Mutating a minibinder against a SnoaL-like protein

The target is a SnoaL-like domain-containing protein from Bacteroidota, possibly a single domain of it: MTLTFCACNQDRIPAEDTVNTHSALINEYFDNFNQHDWKSMAAMYSDTAAFKDPSLGQGLVYQTHEQIIHKYTALQQGIPDVNDTIINMYPSGDDYMIVEFISRGTLPDSTTFTLPICSIFKIENGKITNDFTYYNNSGEK

The starting binder is: NPGETEEEREIREYLIGLILKLYAVDHGVESEEGKRKYEKLEKKLKGMSVSELNDYLIRNFRF

Predicted complex (target, then binder):
């Protein structure tokens, strides 16, 4: 049931509608990822997005769309069947979506991998502004 | 590497190139410190088997 408030502030939108909008955005993100449409995927981020990611070193690293596209284009060369399957989504407030997913692919020697990943997406004005990703990493960089 | 087949050597060299390319994209290699870290990584990777390179790839780059 979609609820529209007729209180003293008619521009209020129920949290359910925001959650549904953000869930759809995350599904679109993973659809773009799984089609290897890196340009469309990168366009879902703000012009400069903040990342926390073991692969990028310690702390916040800011990336442009071009940097995101270049990274995943290179990744696809080595793992042409890379695929990320959403397992769970957890909304946190209006701005955050926590996503558990499994990454799979075939390595150049024909062995396969399965890697559980958790990402925390911050969504502002229909764009991902923060992407904090956690997975089983080799530790120190 | 001693004991490896030609196919294993080709796969290993491909993985090394891929890892170094991903590293350069993620960290940049234009500064002297960046070049030194890249070269240090390259030397480390050249000592790895295919199995070790596979593990390095899946544990050090976001998918």
């Amino acid at each position: 049931m979609t609820l529209t408030f007729c209180a003293c502030n008619q521009d209020r939108i129920p949290a359910e509608d925001t959650v549904n909008t953000h869930s759809a955005l995350i599904n679109e993100y993973f659809d773009n990822f799984n089609q290897h449409d890196w340009k469309s995927m990168a366009a879902m981020y703000s012009d400069t997005a903040a990342f926390k990611d073991p692969s990028l070193g310690q702390g916040l690293v800011y990336q442009t769309h071009e940097q995101i596209i270049h990274k995943y284009t290179a990744l696809q060369q080595g793992i042409p069947d890379v695929n990320d399957t959403i397992i769970n989504m957890y909304p946190s407030g209006d701005d955050y979506m926590i996503v558990e997913f499994i990454s799979r692919g075939t390595l150049p020697d024909s062995t396969t991998f399965t890697l559980p990943i958790c990402s925390i997406f911050k969504i502002e004005n229909g764009k991902i502004t923060n992407d904090f990703t956690y997975y089983n990493n080799s530790g120190e960089k | 590497n001693p004991g490896e087949t030609e196919e294993e050597r080709e796969i290993r060299e491909y993985l090394i190139g891929l890892i170094l390319k991903l590293y350069a994209v993620d960290h940049g290699v234009e500064s002297e410190e960046g070049k030194r870290k890249y070269e240090k990584l390259e030397k480390k990777l050249k000592g790895m088997s295919v199995s070790e390179l596979n593990d390095y790839l899946i544990r050090n780059f976001r998918f």

All structures and binding outcomes here come from computation, not from experiment.

The first mutant puts alanine in place of the binder's Val25 and valine in place of its Asn54, and is predicted to impair binding severely. Ala25, in helix 1, still meets the target's His70 and Lys71, but with less side chain. Val54, in helix 3, stays against the target's Leu107 but cannot make asparagine's hydrogen bond to Asp109. Either change could be responsible, and the starting design remains the incumbent.

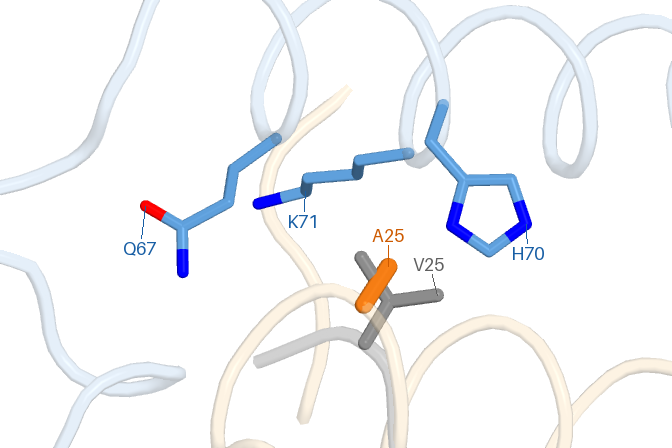
Alanine in place of binder Val25 beside target Gln67, His70 and Lys71, with the old side chain gray, the new one orange and target residues blue. Only one of the repeated predictions is pictured each time, with dashes for its possible hydrogen bonds; the text follows the consensus of the predictions, so the two can differ.

Arginine in place of Lys44, in helix 2, is predicted to be neutral. The lysine has no consistent contact with the target, and arginine only grazes the target's Glu140 and Lys141. Exchanging positive charges at the rim seems to matter little, and Lys44 stays.

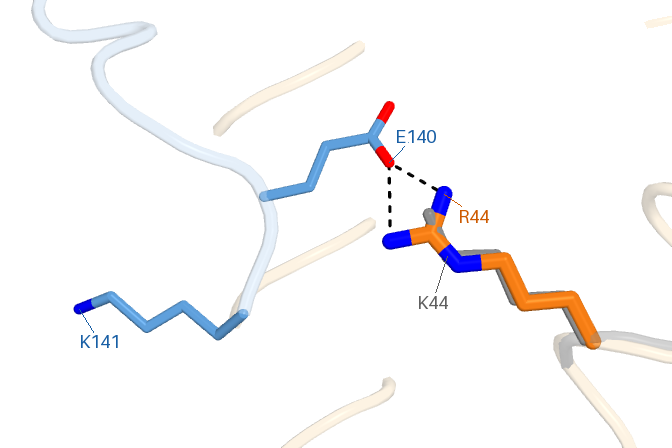
Arginine in place of binder Lys44, with target Glu140 and Lys141.

With phenylalanine in place of Tyr14 and valine in place of Phe63, computed binding goes up. Position 14, in helix 1, loses its hydrogen bond to the backbone of the target's Gln77, but the ring keeps Pro108 and gains Gly78. At the binder's C-terminus, valine gives up the target's Ile79 and Leu115, retains Leu75, Ser103 and Phe113, and adds a backbone hydrogen bond to Ser103. A smaller side chain may let the tail settle better, though neither mutation is tested alone. This mutant becomes the incumbent.

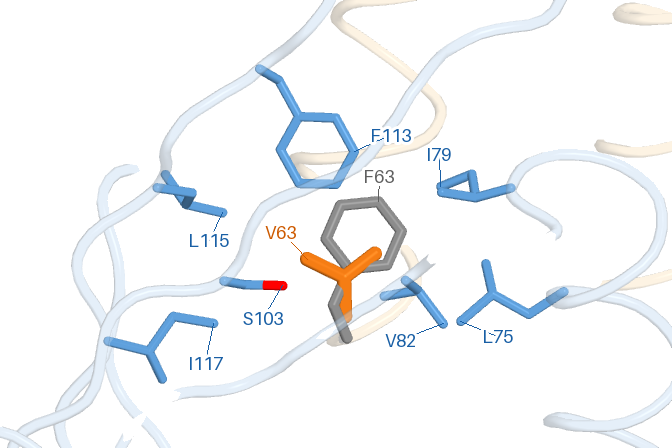
Valine in place of binder Phe63, with target Leu75, Ile79, Val82, Ser103, Phe113, Leu115 and Ile117.

Leucine in place of Arg62, in the same tail, is predicted to be deleterious. Arginine forms a salt bridge with the target's Asp131, hydrogen bonds with Tyr29, Tyr72 and Ser119, and lies against Asp53, Thr133 and Tyr135. Leucine can neither pair with an acid nor donate side-chain hydrogen bonds, and moves to the target's Phe113 and Leu115. That hydrophobic contact apparently does not repay the lost polar network, so Arg62 is kept.

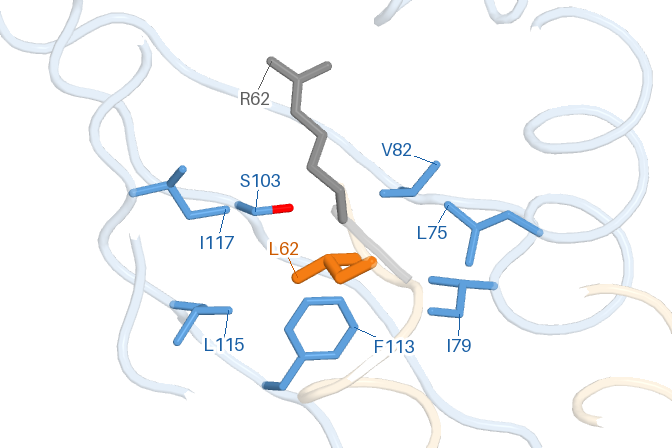
Leucine in place of binder Arg62, with target Leu75, Ile79, Val82, Ser103, Phe113, Leu115 and Ile117.

Lysine in place of Leu22, together with leucine in place of Lys44, is predicted to impair binding greatly. The complex cannot be modelled reliably, so the new contacts are unknown. In the incumbent, Leu22 of helix 1 rests on the target's Lys71, Ala74 and Leu75, while Lys44 has no regular partner. A positive charge on that largely nonpolar patch is the likelier culprit. Both mutations are dropped.

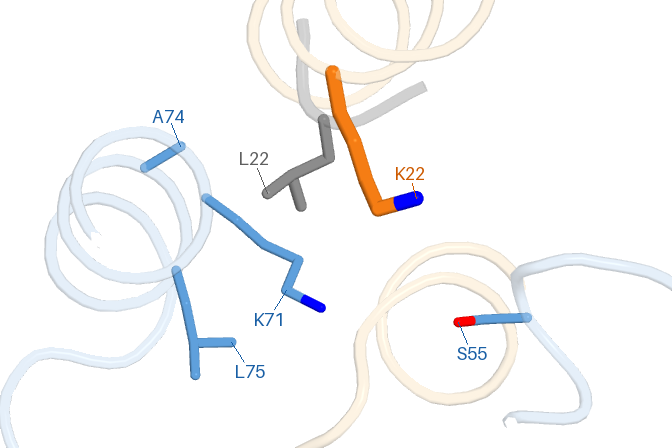
Lysine in place of binder Leu22, with target Ser55, Lys71, Ala74 and Leu75.

Computed binding falls steeply with threonine in place of Leu18 and alanine in place of Leu57. Leu18, in helix 1, sits against the target's Ala74, whereas threonine only brushes Ala74 and Gly78. Leu57, in helix 3, reaches the target's Ile79, and alanine loses that contact. Both mutations remove hydrophobic bulk near one stretch of the target, probably leaving it poorly covered. The incumbent stands.

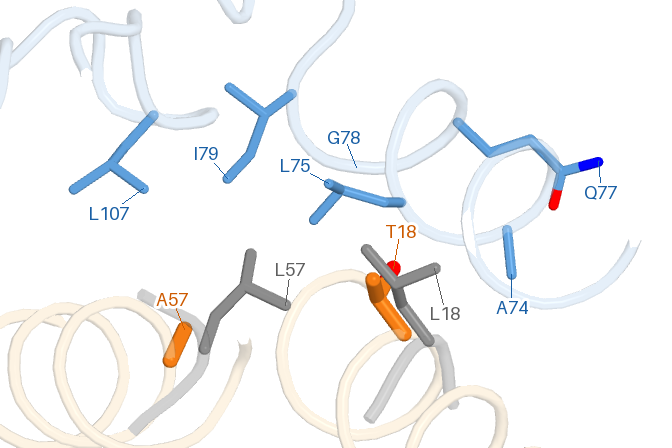
Threonine in place of binder Leu18 and alanine in place of Leu57, with target Ala74, Leu75, Gln77, Gly78, Ile79 and Leu107.

The next mutant has arginine in place of Leu15 and valine in place of Lys21, both in helix 1, and is predicted to be strongly deleterious. Leu15 normally touches the target's Pro108, and Lys21 its Ala74. The mutant has no trustworthy placement on the target, so contacts cannot explain the result. Arginine may suit the nonpolar proline poorly, and valine is shorter and less helix-friendly than lysine. Neither is retained.

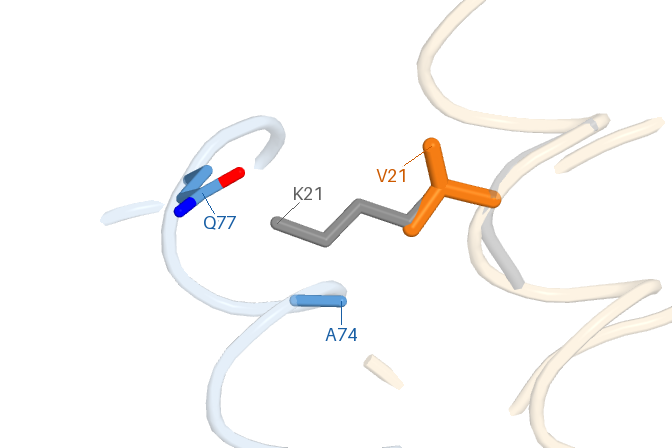
Valine in place of binder Lys21, overlaid on the earlier design's pose, with target Ala74 and Gln77.

Glutamine in place of Glu52 and leucine in place of Ile58, both in helix 3, are predicted to improve binding. Position 52 has no lasting target contact before or after. Leucine keeps isoleucine's contact with the target's Phe113 and adds Leu107, suggesting that its shape fits this hydrophobic surface better. Elsewhere, the binder's Lys44 gains a salt bridge to the target's Glu140 and a hydrogen bond to the backbone of Lys141. The credit cannot be divided, and both mutations enter the incumbent.

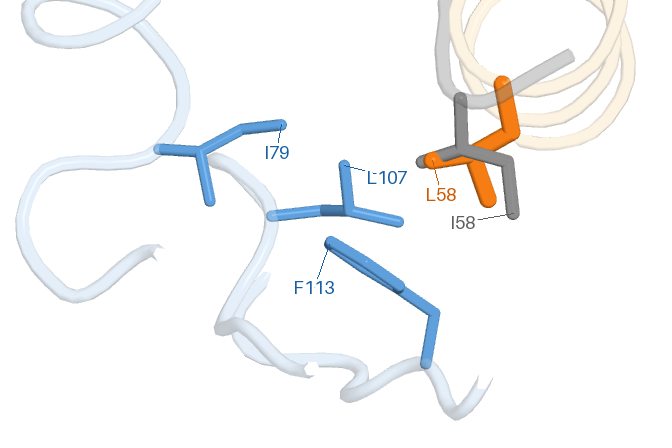
Leucine in place of binder Ile58, with target Ile79, Leu107 and Phe113.

Lysine in place of the new Leu58 sends computed binding far down. It still touches the target's Phe113 but loses Leu107, and the binder's Lys44 loses its salt bridge. This lone mutation suggests that the site needs a nonpolar side chain, since nothing there is seen to compensate for the charge. Leu58 stays.

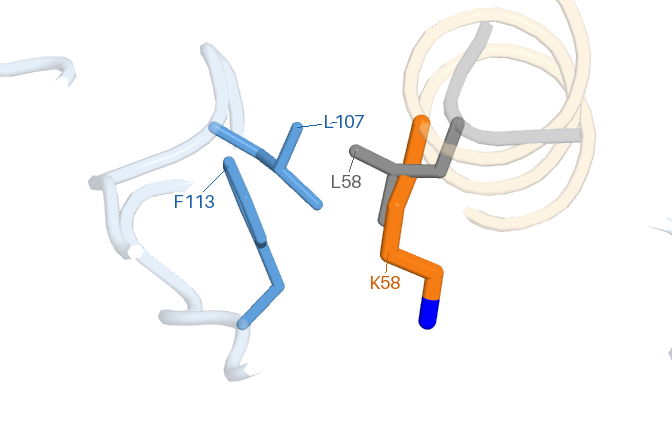
Lysine in place of binder Leu58, with target Leu107 and Phe113.

Threonine in place of Ile11, combined with glutamine in place of Arg59, is predicted to impair binding badly. Thr11, in helix 1, keeps the target's Pro108 and Asp109, though it is less hydrophobic. Arg59, in helix 3, lies along the target's Asn136 and Ser138, with a backbone hydrogen bond to Asn137. Glutamine touches Asn137 and Gly139 without that bond, and the binder's Lys44 also lets go. A looser hold on the target's C-terminal loop may explain the loss, and the incumbent is unchanged.

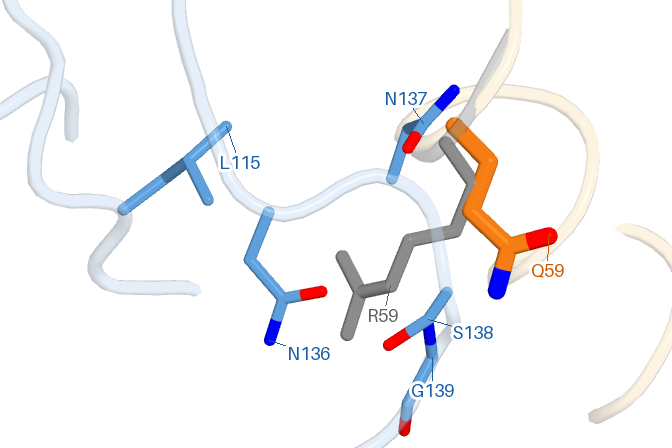
Glutamine in place of binder Arg59, with target Leu115, Asn136, Asn137, Ser138 and Gly139.

A mutant with valine in place of Ile11 and isoleucine in place of Arg62 is predicted to be highly deleterious. Val11 holds the target's Pro108 but not Asp109. Ile62 turns to the target's Leu75, Ile79 and Phe113 and makes a backbone hydrogen bond to Tyr135, forfeiting the salt bridges that arginine now makes with Asp53 and Asp131. This echoes leucine at position 62, although Val11 may add to the cost. Both are discarded.

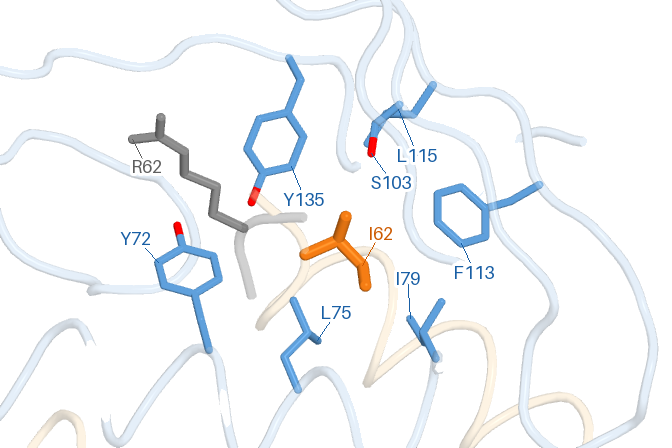
Isoleucine in place of binder Arg62, with target Tyr72, Leu75, Ile79, Ser103, Phe113, Leu115 and Tyr135.

Computed binding is essentially unchanged by tyrosine in place of Phe61, in the tail. Phenylalanine skims the target's Ser55 and Tyr135, and tyrosine just as lightly meets Lys71 and Leu75. The binder's Arg62 and Val63 gain hydrogen bonds while its His27 loses hold of the target's Ser55 and Leu56, so the shifts may cancel. The incumbent keeps Phe61.

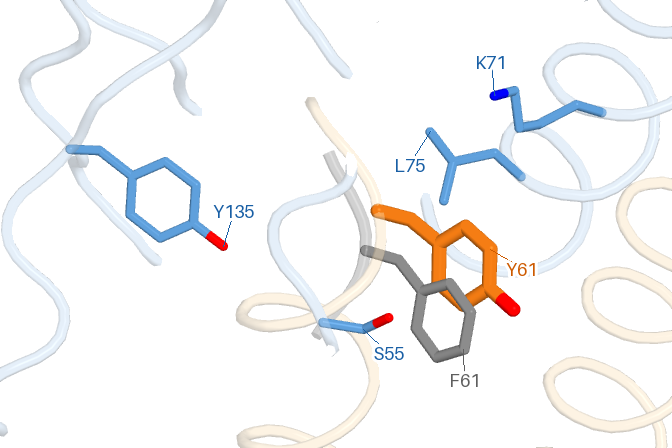
Tyrosine in place of binder Phe61, with target Ser55, Lys71, Leu75 and Tyr135.

Phenylalanine in place of Leu18 is predicted to be beneficial. In this incumbent, leucine makes only glancing contact with the target's Ala74 and Gly78, whereas the ring settles on Leu75, Gly78 and Ile79. Glycine has no side chain and so leaves room that a large, flat group can plausibly fill. That also fits the earlier loss when threonine was tried here. Phe18 joins the incumbent.

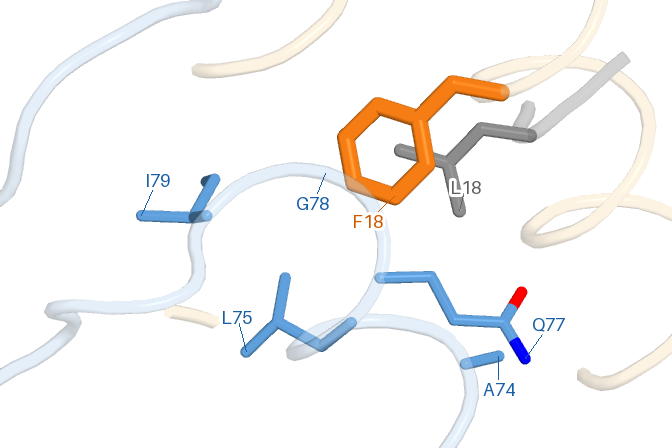
Phenylalanine in place of binder Leu18, with target Ala74, Leu75, Gln77, Gly78 and Ile79.

With lysine in place of Ile11 and isoleucine in place of Arg62, computed binding drops sharply. Lys11 leaves the target's Pro108 and hardly reaches Asp109, despite their opposite charges. Ile62 again trades salt bridges for nonpolar neighbours, here the target's Ile79, Phe113 and Leu115. The binder shifts as a whole, and its Phe14 and Phe18 each lose contact area. The mutations may share the blame, and neither is adopted.

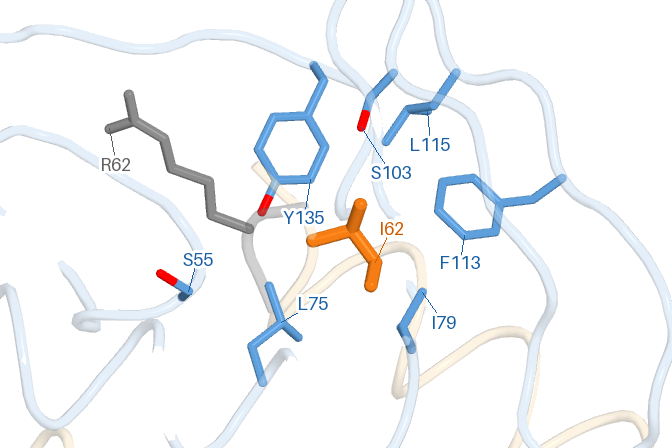
Isoleucine in place of binder Arg62, with target Ser55, Leu75, Ile79, Ser103, Phe113, Leu115 and Tyr135.

Asparagine in place of Tyr56 and glutamate in place of Arg62 are predicted to impair binding drastically. No dependable model of the complex emerges. In the incumbent, Tyr56 of helix 3 lies against the target's Glu140 and Lys141 and hydrogen bonds to the latter's backbone, which a short asparagine might not manage. Glutamate at 62 would probably be repelled by the target's Asp53 and Asp131. The incumbent holds.

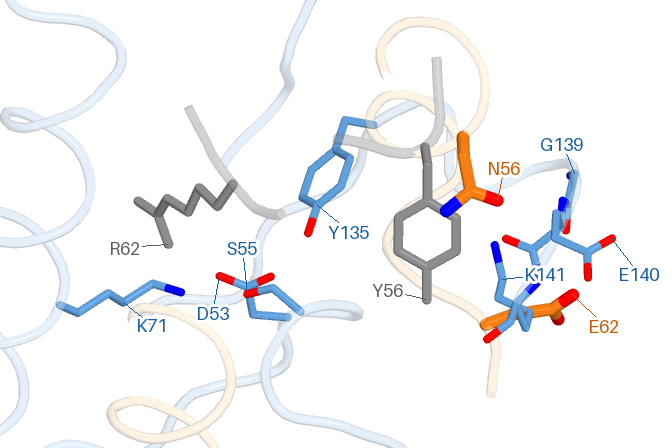
Glutamate in place of binder Arg62 and asparagine in place of Tyr56, overlaid on the earlier design's pose, with target Asp53, Ser55, Lys71, Tyr135, Gly139, Glu140 and Lys141.

Isoleucine in place of Leu22 is predicted to be very deleterious. Leucine fits against the target's Ala74 and Leu75, but its isomer only grazes Leu75, and the binder's Arg62 loses its salt bridge to the target's Asp53. Isoleucine branches closer to the backbone, which may alter how helix 1 seats. Leu22 is kept.

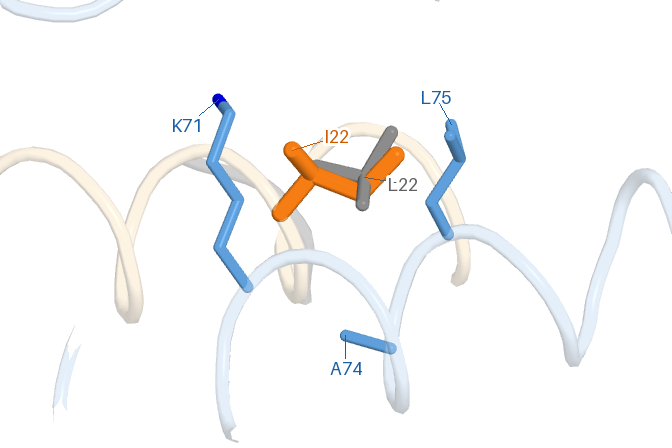
Isoleucine in place of binder Leu22, with target Lys71, Ala74 and Leu75.

Pairing isoleucine in place of Leu22 with threonine in place of Asp26 also lowers computed binding by a wide margin. Ile22 now does contact the target's Ala74 and Leu75, so lost contact there cannot be the whole explanation. Thr26, in helix 1, keeps the target's Leu56 but lacks aspartate's salt bridge to Lys71, and the binder's Arg62 again parts from the target's Asp53. Since Ile22 is costly alone, threonine's share is unknown. The incumbent remains.

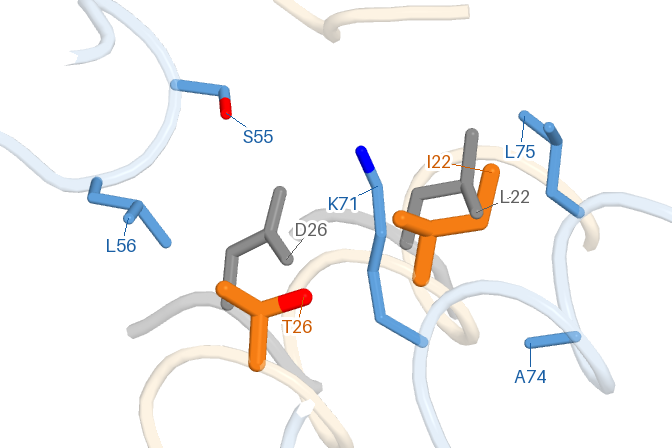
Isoleucine in place of binder Leu22 and threonine in place of Asp26, with target Ser55, Leu56, Lys71, Ala74 and Leu75.

The best design overall carries Phe14, Phe18, Gln52, Leu58 and Val63. It is predicted to bind far better than the starting design, with a confidently modelled interface: NPGETEEEREIREFLIGFILKLYAVDHGVESEEGKRKYEKLEKKLKGMSVSQLNDYLLRNFRV

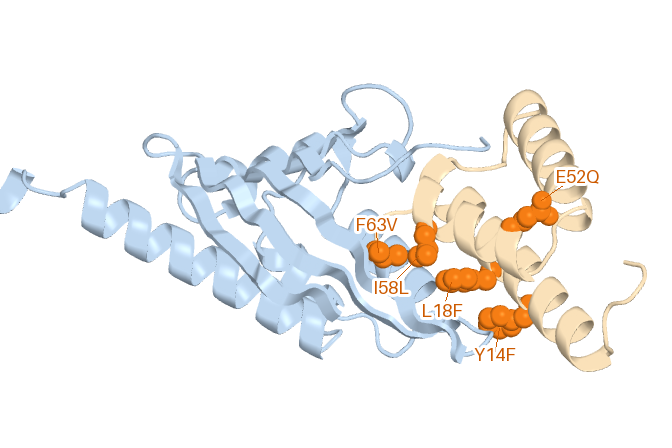
The final complex, with the target pale blue, the binder pale orange and side chains that differ from the start as orange spheres.

For this target, the predictions favor a hydrophobic face on binder helix 1, with phenylalanine at 18 over the target's Leu75, Gly78 and Ile79, and leucine at 22 against Ala74 and Leu75. On helix 3 they favor leucine at 58, against the target's Leu107, Phe113 and Leu115. Nonpolar side chains at binder positions 11, 14 and 15 cover the target's Pro108, while Val25 and Val63 add further contact, though the evidence for these comes only from paired mutations.

Among polar groups, the predictions most clearly favor arginine at binder position 62, paired with the target's Asp53 and Asp131. Less directly, they support keeping the binder's Asp26 by the target's Lys71, Asn54 by Asp109, and Tyr56 and Arg59 along the target's C-terminal loop. The conservative swaps tried at binder positions 44 and 61 make little difference. The changes to avoid, on these predictions, are charge on the hydrophobic patches, smaller side chains at 18 and 57 together, isoleucine at 22, and a nonpolar or acidic residue at 62.